Researcher: The target is the HD domain of ribonuclease Y 1 from Levilactobacillus brevis, at a site formed by helices and loops.

Target sequence: ALAHSIEVAKITGVLAAELGEDVTLAKRAGLLHDIGRAAEHEDDNSYITTGMELTKKYRESSVVVNAIAAQAEETAAQSVIAELVSTADIISAT

Starting antibody Fv: VH: QVQLQQSGPRLVRPSQTLSLTCAISGDSSFGLSYYWSWIRQSPSRGLEWLGRTSLIPFLGNDYAVSVKSRITVNPDTSRNQFTLQLNSVTPEDTALYYCARSKIKSKSGAFYYWGQGTLVTVSS VL: QSALTQPASVSGSPGQSITISCTGTSSDVGYGDYVSWYQQHPDKAPKVLLYDVSKRPSGVSSRFSGSKSGNTASLTISGLQAEDQADYHCSSLASDDKLVFGGGTKLTVL

A model of the two together, with the target as the first chain:
Amino acid sequence: ALAHSIEVAKITGVLAAELGEDVTLAKRAGLLHDIGRAAEHEDDNSYITTGMELTKKYRESSVVVNAIAAQAEETAAQSVIAELVSTADIISAT
Amino acid sequence: QVQLQQSGPRLVRPSQTLSLTCAISGDSSFGLSYYWSWIRQSPSRGLEWLGRTSLIPFLGNDYAVSVKSRITVNPDTSRNQFTLQLNSVTPEDTALYYCARSKIKSKSGAFYYWGQGTLVTVSS
Amino acid sequence: QSALTQPASVSGSPGQSITISCTGTSSDVGYGDYVSWYQQHPDKAPKVLLYDVSKRPSGVSSRFSGSKSGNTASLTISGLQAEDQADYHCSSLASDDKLVFGGGTKLTVL
Repeated sequence: ALAHSIEVAKITGVLAAELGEDVTLAKRAGLLHDIGRAAEHEDDNSYITTGMELTKKYRESSVVVNAIAAQAEETAAQSVIAELVSTADIISAT
Repeated sequence: QVQLQQSGPRLVRPSQTLSLTCAISGDSSFGLSYYWSWIRQSPSRGLEWLGRTSLIPFLGNDYAVSVKSRITVNPDTSRNQFTLQLNSVTPEDTALYYCARSKIKSKSGAFYYWGQGTLVTVSS
Repeated sequence: QSALTQPASVSGSPGQSITISCTGTSSDVGYGDYVSWYQQHPDKAPKVLLYDVSKRPSGVSSRFSGSKSGNTASLTISGLQAEDQADYHCSSLASDDKLVFGGGTKLTVL
């Protein structure tokens, strides 16, 4: 899990640099996107809610919170960085 | 929010190629995390998924068996659009054509964003 | 690809519950839990009501619920309202990663 999150952070950072986006924020969004998986969950989506709650609790940027939220089927990415996290996650899974 | 705007001819003669364009606009128009599909609808067959493309090269395209020999779906990133080419059409290809977007990570592949639809008639 | 089988039409009165079936094979509906339902009003594009058999997107009324047994998925609409009069479509991911749709069901609210 940590290795995956670090890989996503790195890929998201590279993509952000290519697009002129905030690289530090992008790496942070990628690093934290799966933070809710640290708790035990009964279904595939409860880690998303947990991650949103944790990042809101510790006052992370709304960009980071939305990057987590956009993992849910029905929730739209609201920033370029959130889109890049999703792309990096797909790339990392291969 | 993303918007899908369709264009293309509404009348096509039998044996010709049906060509439609779907233009993508909005905050998140660059689409590496999405599949871009064509879906058609007729009274006799209902909704029918035709095929999709992805901007991630190793994922490639996928097409419904029923049209695989005649269909091409291509992205055009320079114009922020993707296209449908359906060769050798017959009157059976008369339908309301939609473009649509889904998330690559979606297991169910549900389509939350659709174009406005283009009614294409194939006749002499 | 095989079309999924839906009844051509269903009707009900306001306040009643109705159920629409969607039957496929072990290679699609029975393959996994990847069934979606769409509502379509005249001259409009379809709108997602349910995904993954029973999950409801934000903004979709809790009156819409879904289930699946074997090769048959079901959409249930409780507390039927006039605005529910529409066409309803099911879809499933098949084992070859292609999407298949049902033939559609016209719901009439009496």

Modeller: All structures and outcomes here are computed, not measured, with each effect judged by comparing predicted interfaces. H: and L: mark the antibody's heavy and light chains, each numbered sequentially; unprefixed residues are the target's.

Researcher: What about L to Y at position H:32, K to I at H:105, S to R at H:108 and Y to E at H:112?

Modeller: H:L32 rests on T87, H:K105 salt-bridges D89, H:S108 grazes E73, and H:Y112 lies against E73 and E74. The variant ranks far worse, with no reliable pose. Losing the salt bridge and putting an acid beside glutamates may both hurt.

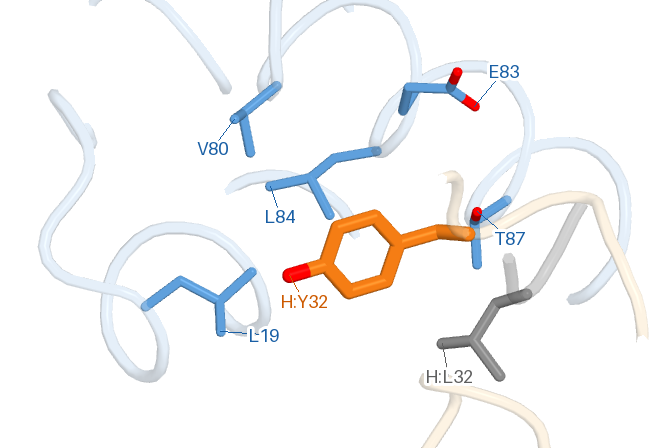
L to Y at H:32 (old side chain gray, new orange), with target residues including E83 and T87 in blue. Here and below, any dashes link polar atoms that lie close in one sampled model; the discussion ignores those that don't recur across predictions.

Researcher: And L to K at H:32, S to D at H:33, Y to I at H:112 and Y to N at L:51?

Modeller: H:S33 hydrogen-bonds to E83 and L:Y51 to E74; the other two pack as before. The calculation strongly disfavors this variant and cannot place it confidently. Aspartate might repel E83.

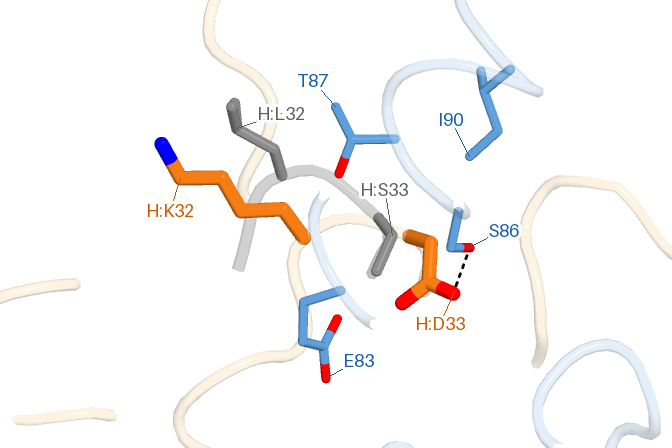
L to K at H:32 and S to D at H:33, with E83 and T87.

Researcher: What of I to L at H:56 with F to V at H:58?

Modeller: H:I56 brushes I90, and H:F58 rests on T94. This ranks better and becomes the best design so far. H:L56 packs against I90 and I91, while H:V58 has no stable contact. The added hydrophobic packing probably outweighs that loss.

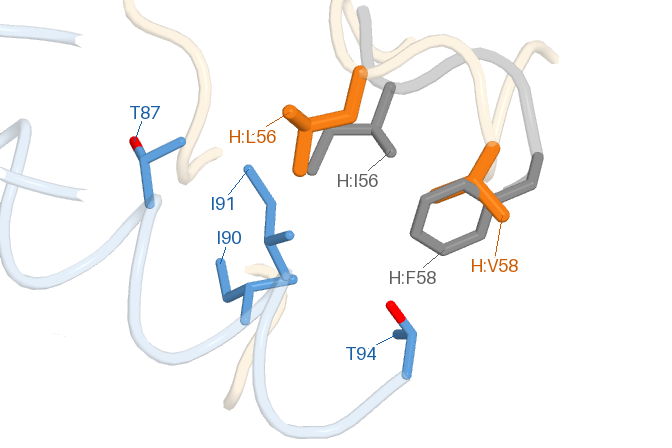
I to L at H:56 and F to V at H:58, with I90, I91 and T94.

Researcher: How about S to T at H:33, A to P at H:110, Y to S at H:112 and S to N at L:95?

Modeller: H:S33 contacts E83 and S86, H:A110 grazes E73, H:Y112 covers E73 and E74, and L:S95 has no regular partner. The variant underperforms badly in silico, its pose uncertain. Serine may sacrifice packing, or proline may distort CDR-H3.

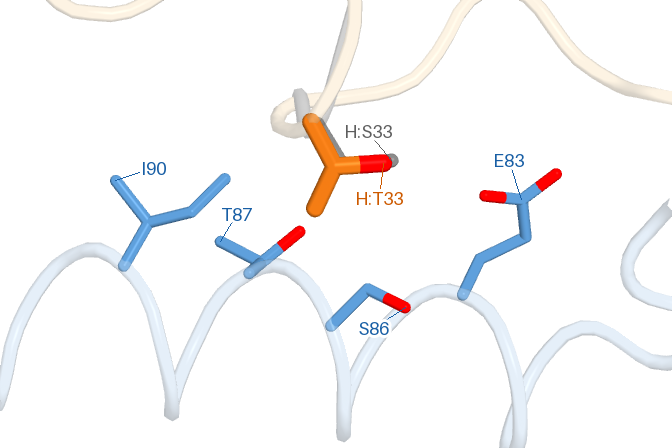
S to T at H:33, overlaid on the earlier pose, with E83 and S86.

Researcher: And V to I at H:58, L to I at H:59, Y to L at H:112 and K to N at L:55?

Modeller: The first two lack stable contacts, H:Y112 covers E73 and E74, and L:K55 skims D44 and N45. This is expected to be a stronger binder and is carried forward. H:I59 gains packing against I90, plausibly helping, while H:L112 keeps both glutamate contacts without a ring. H:I58 only brushes T94, and L:N55 grazes N45.

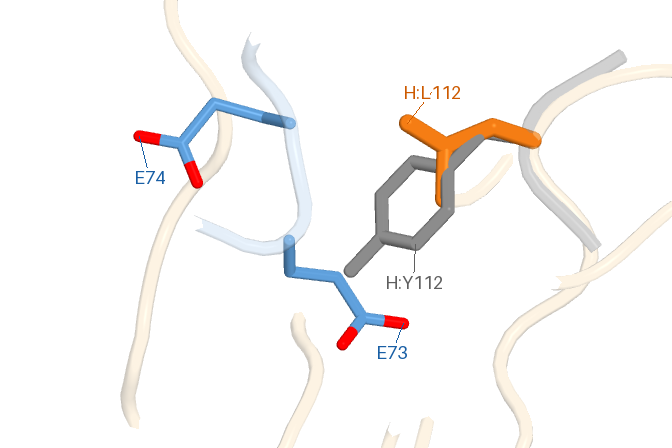
Y to L at H:112, with E73 and E74.

Researcher: What about S to R at H:33, I to V at both H:58 and H:59, and L to I at H:112?

Modeller: H:S33 bonds to E83, the isoleucines reach T94 and I90, and H:L112 meets the glutamate pair. The variant ranks far worse and has no dependable pose. Arginine may crowd the helix, and the shorter valines may lose packing.

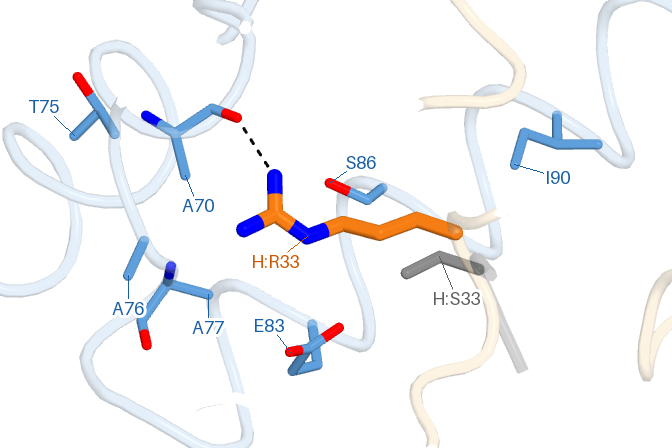
S to R at H:33, with A77, E83 and S86.

Researcher: And Y to N at H:34 with Y to G at L:51?

Modeller: Both tyrosines pack and hydrogen-bond, H:Y34 at E83 and L:Y51 at the E73–E74 loop. By the model, this is much less likely to bind. No trustworthy pose emerges, perhaps because two parts of the site lose support together.

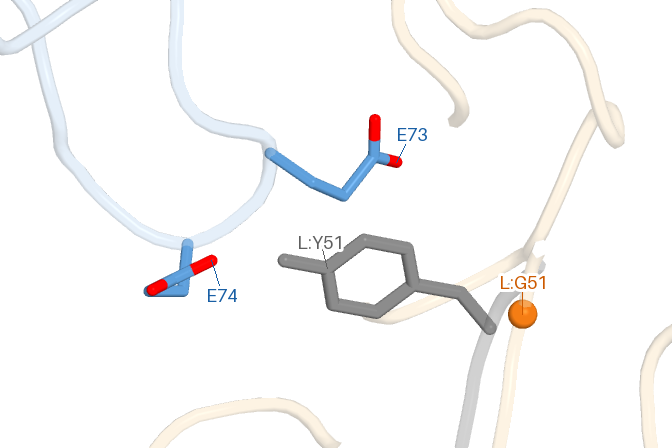
Y to G at L:51, with E73 and E74.

Researcher: What does K to H at H:105 do alone?

Modeller: The lysine pairs with D89 and lies against I90. The mutation is strongly disfavored by the calculation. Histidine keeps the I90 packing, but a hydrogen bond replaces the salt bridge. Since histidine is mostly neutral, D89 probably needs a positive partner.

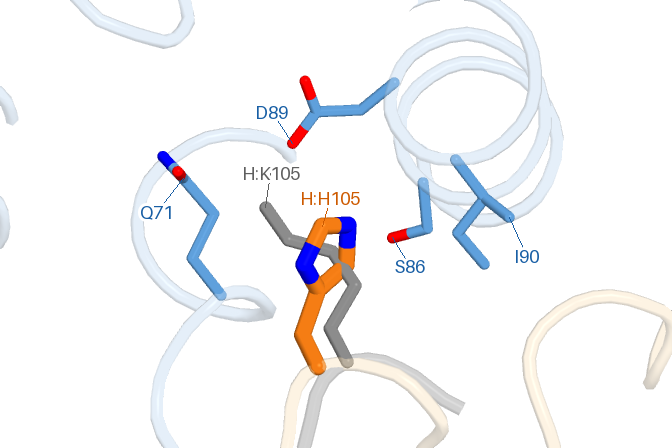
K to H at H:105, with D89 and I90.

Researcher: How about S to T at H:33, I to L at H:59 and P to A at L:57?

Modeller: H:S33 contacts E83 and S86, H:I59 rests on I90, and L:P57 grazes E74. The ranking is essentially unchanged, so none is kept. H:T33 packs against S86, T87 and I90, and L:S58 gains a backbone hydrogen bond to E74. However, H:L59 only skims the helix and H:Y34 loses E83, so gains and losses may cancel.

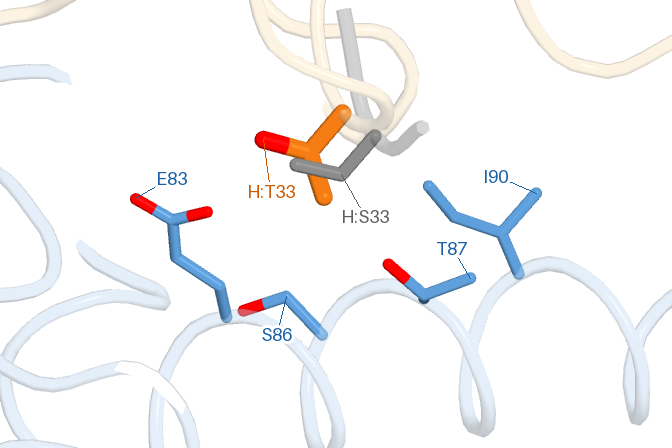
S to T at H:33, with S86, T87 and I90.

Researcher: And S to L at H:29 with P to A at L:57?

Modeller: H:S29 has no stable contact, and L:P57 grazes E74. This outperforms the best design so far in silico and replaces it. Neither new residue adds contacts, and H:Y34 loses E83, but E74 gains L:Y51 packing and the L:S58 backbone bond. That bond accompanies alanine both times, suggesting that removing proline lets the loop adjust.

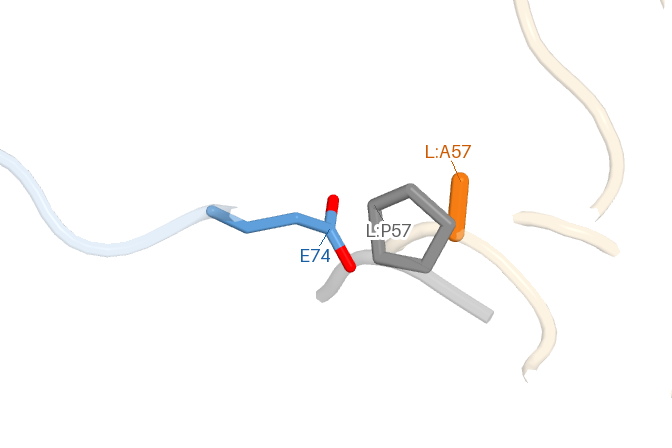
P to A at L:57, with E74.

Researcher: What of L to S at H:32 with Y to N at L:51?

Modeller: H:L32 packs against T87 and makes a backbone bond to E83; L:Y51 covers E73 and E74, bonding to the latter. A much weaker binder is predicted. H:S32 merely brushes T87 and I90, and L:N51 loses E74, although H:Y34 regains E83. Both replacements seem too small.

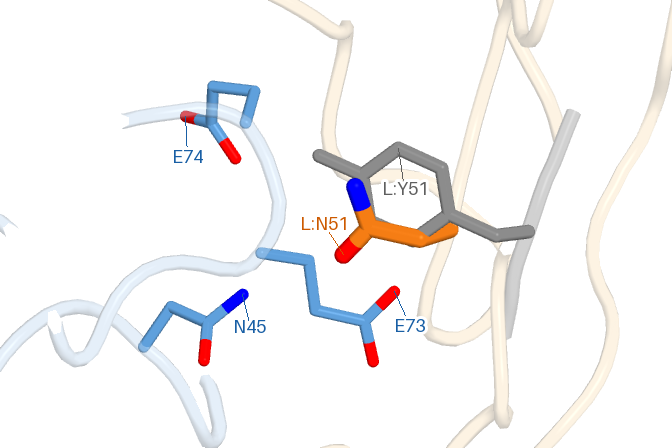
Y to N at L:51, with E73 and E74.

Researcher: And F to L at H:30, V to I at L:29 and V to D at L:53?

Modeller: None of the old residues consistently touches the target. The variant ranks better and is kept. The replacements make no stable contact either, and although H:K103 gains packing against E73, the contacts do not clearly explain the result.

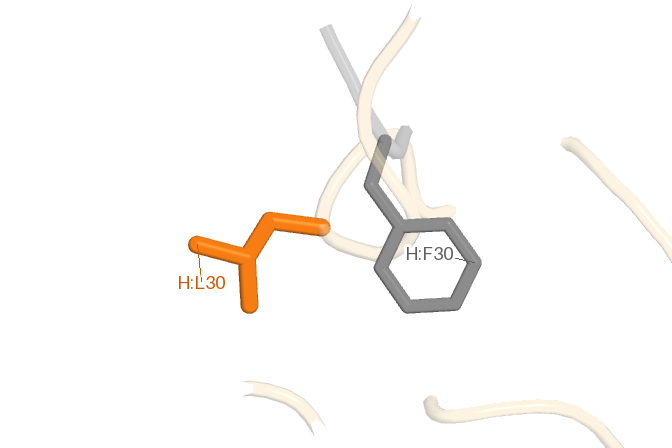
F to L at H:30, with the old binder overlaid on the new pose and no target residue close enough to draw.

Researcher: How about Y to D at H:34, I to F at H:58, Y to W at L:51 and A to V at L:57?

Modeller: H:Y34 grazes E83, H:I58 rests on T94, L:Y51 holds E73 and E74, and L:A57 skims E74. This underperforms severely in silico. H:F58 adds I91 packing, but H:D34 sits near E83 and L:W51 loses E74. Charge repulsion and the missing tyrosine hydroxyl are plausible causes.

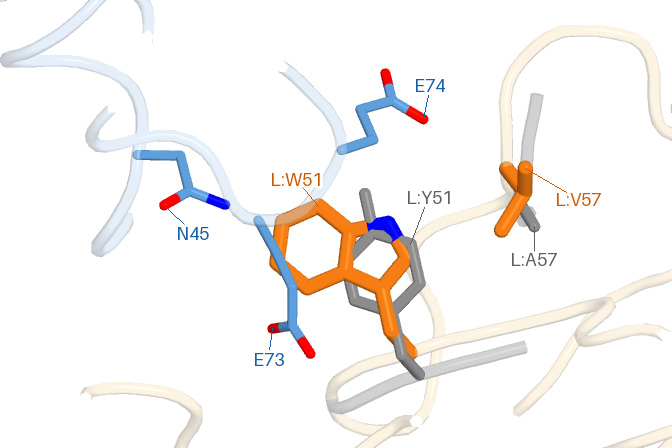
Y to W at L:51 and A to V at L:57, with E73 and E74.

Researcher: What about S to T at H:33 alone?

Modeller: The serine now bonds to E83 through both backbone and side chain. The calculation favors threonine, which is retained. It packs against S86 and I90, while H:L29 reaches A77 and S79 and H:L30 gains a backbone bond to E83. The extra methyl may reseat CDR-H1, a benefit that earlier companion mutations or backgrounds perhaps masked.

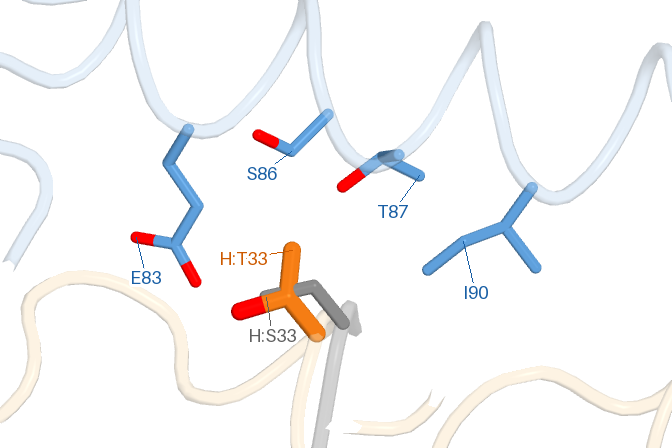
S to T at H:33, with E83, S86 and I90.

Researcher: And L to F at H:30 with R to Y at L:56?

Modeller: H:L30 packs against E83 besides bonding to it, and L:R56 brushes E74. The variant ranks far worse. L:Y56 still brushes E74, but H:F30 disengages, H:G31 loses its backbone bond to E83, and H:L29 leaves A77 and S79. Phenylalanine may unseat the loop, though its effect is not isolated.

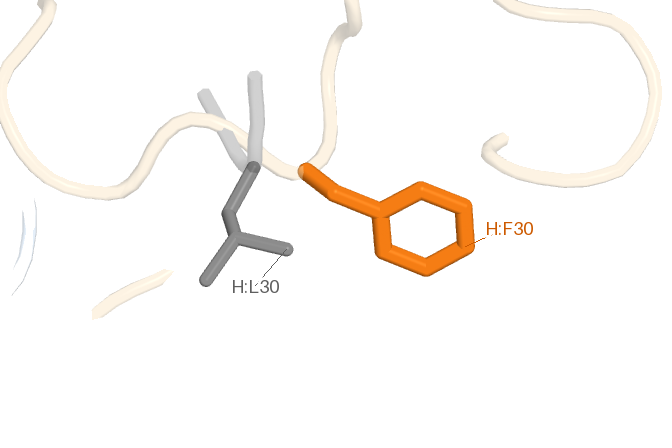
L to F at H:30, with the old binder overlaid on the new pose and no target residue within drawing range.

Researcher: Which design comes out best overall?

Modeller: The one made by the lone threonine mutation, which ranks far better than the start and has a confidently predicted interface. It carries H:L29, H:L30, H:T33, H:L56, H:I58, H:I59, H:L112, L:I29, L:D53, L:N55 and L:A57.

Its sequence: VH: QVQLQQSGPRLVRPSQTLSLTCAISGDSLLGLTYYWSWIRQSPSRGLEWLGRTSLLPIIGNDYAVSVKSRITVNPDTSRNQFTLQLNSVTPEDTALYYCARSKIKSKSGAFLYWGQGTLVTVSS VL: QSALTQPASVSGSPGQSITISCTGTSSDIGYGDYVSWYQQHPDKAPKVLLYDDSNRASGVSSRFSGSKSGNTASLTISGLQAEDQADYHCSSLASDDKLVFGGGTKLTVL

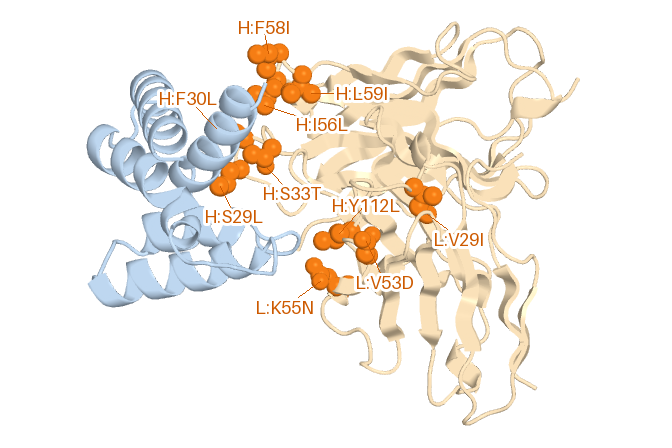
The final complex, with the target pale blue, the binder pale orange and mutated side chains as orange spheres.

Researcher: So what does this target want from a binder?

Modeller: The predictions favor aliphatic side chains at H:32, H:56, H:58 and H:59 against T87, I90 and T94, with threonine at H:33 and CDR-H1 backbone bonds to E83. Lysines serve the polar surroundings: H:K105 pairs with D89, H:K107 pairs with D44, and H:K103 bonds to the backbone of A70, A72 and T75, though only H:105 is tested. At E73 and E74, they favor tyrosine at L:51 and leucine at H:112.

They disfavor losing the lysine at H:105. Less certainly, because the mutations come in groups, they disfavor acids at H:33, H:34 or H:112, a bulky residue at H:33, phenylalanine at H:30, and replacing H:L32 or L:Y51.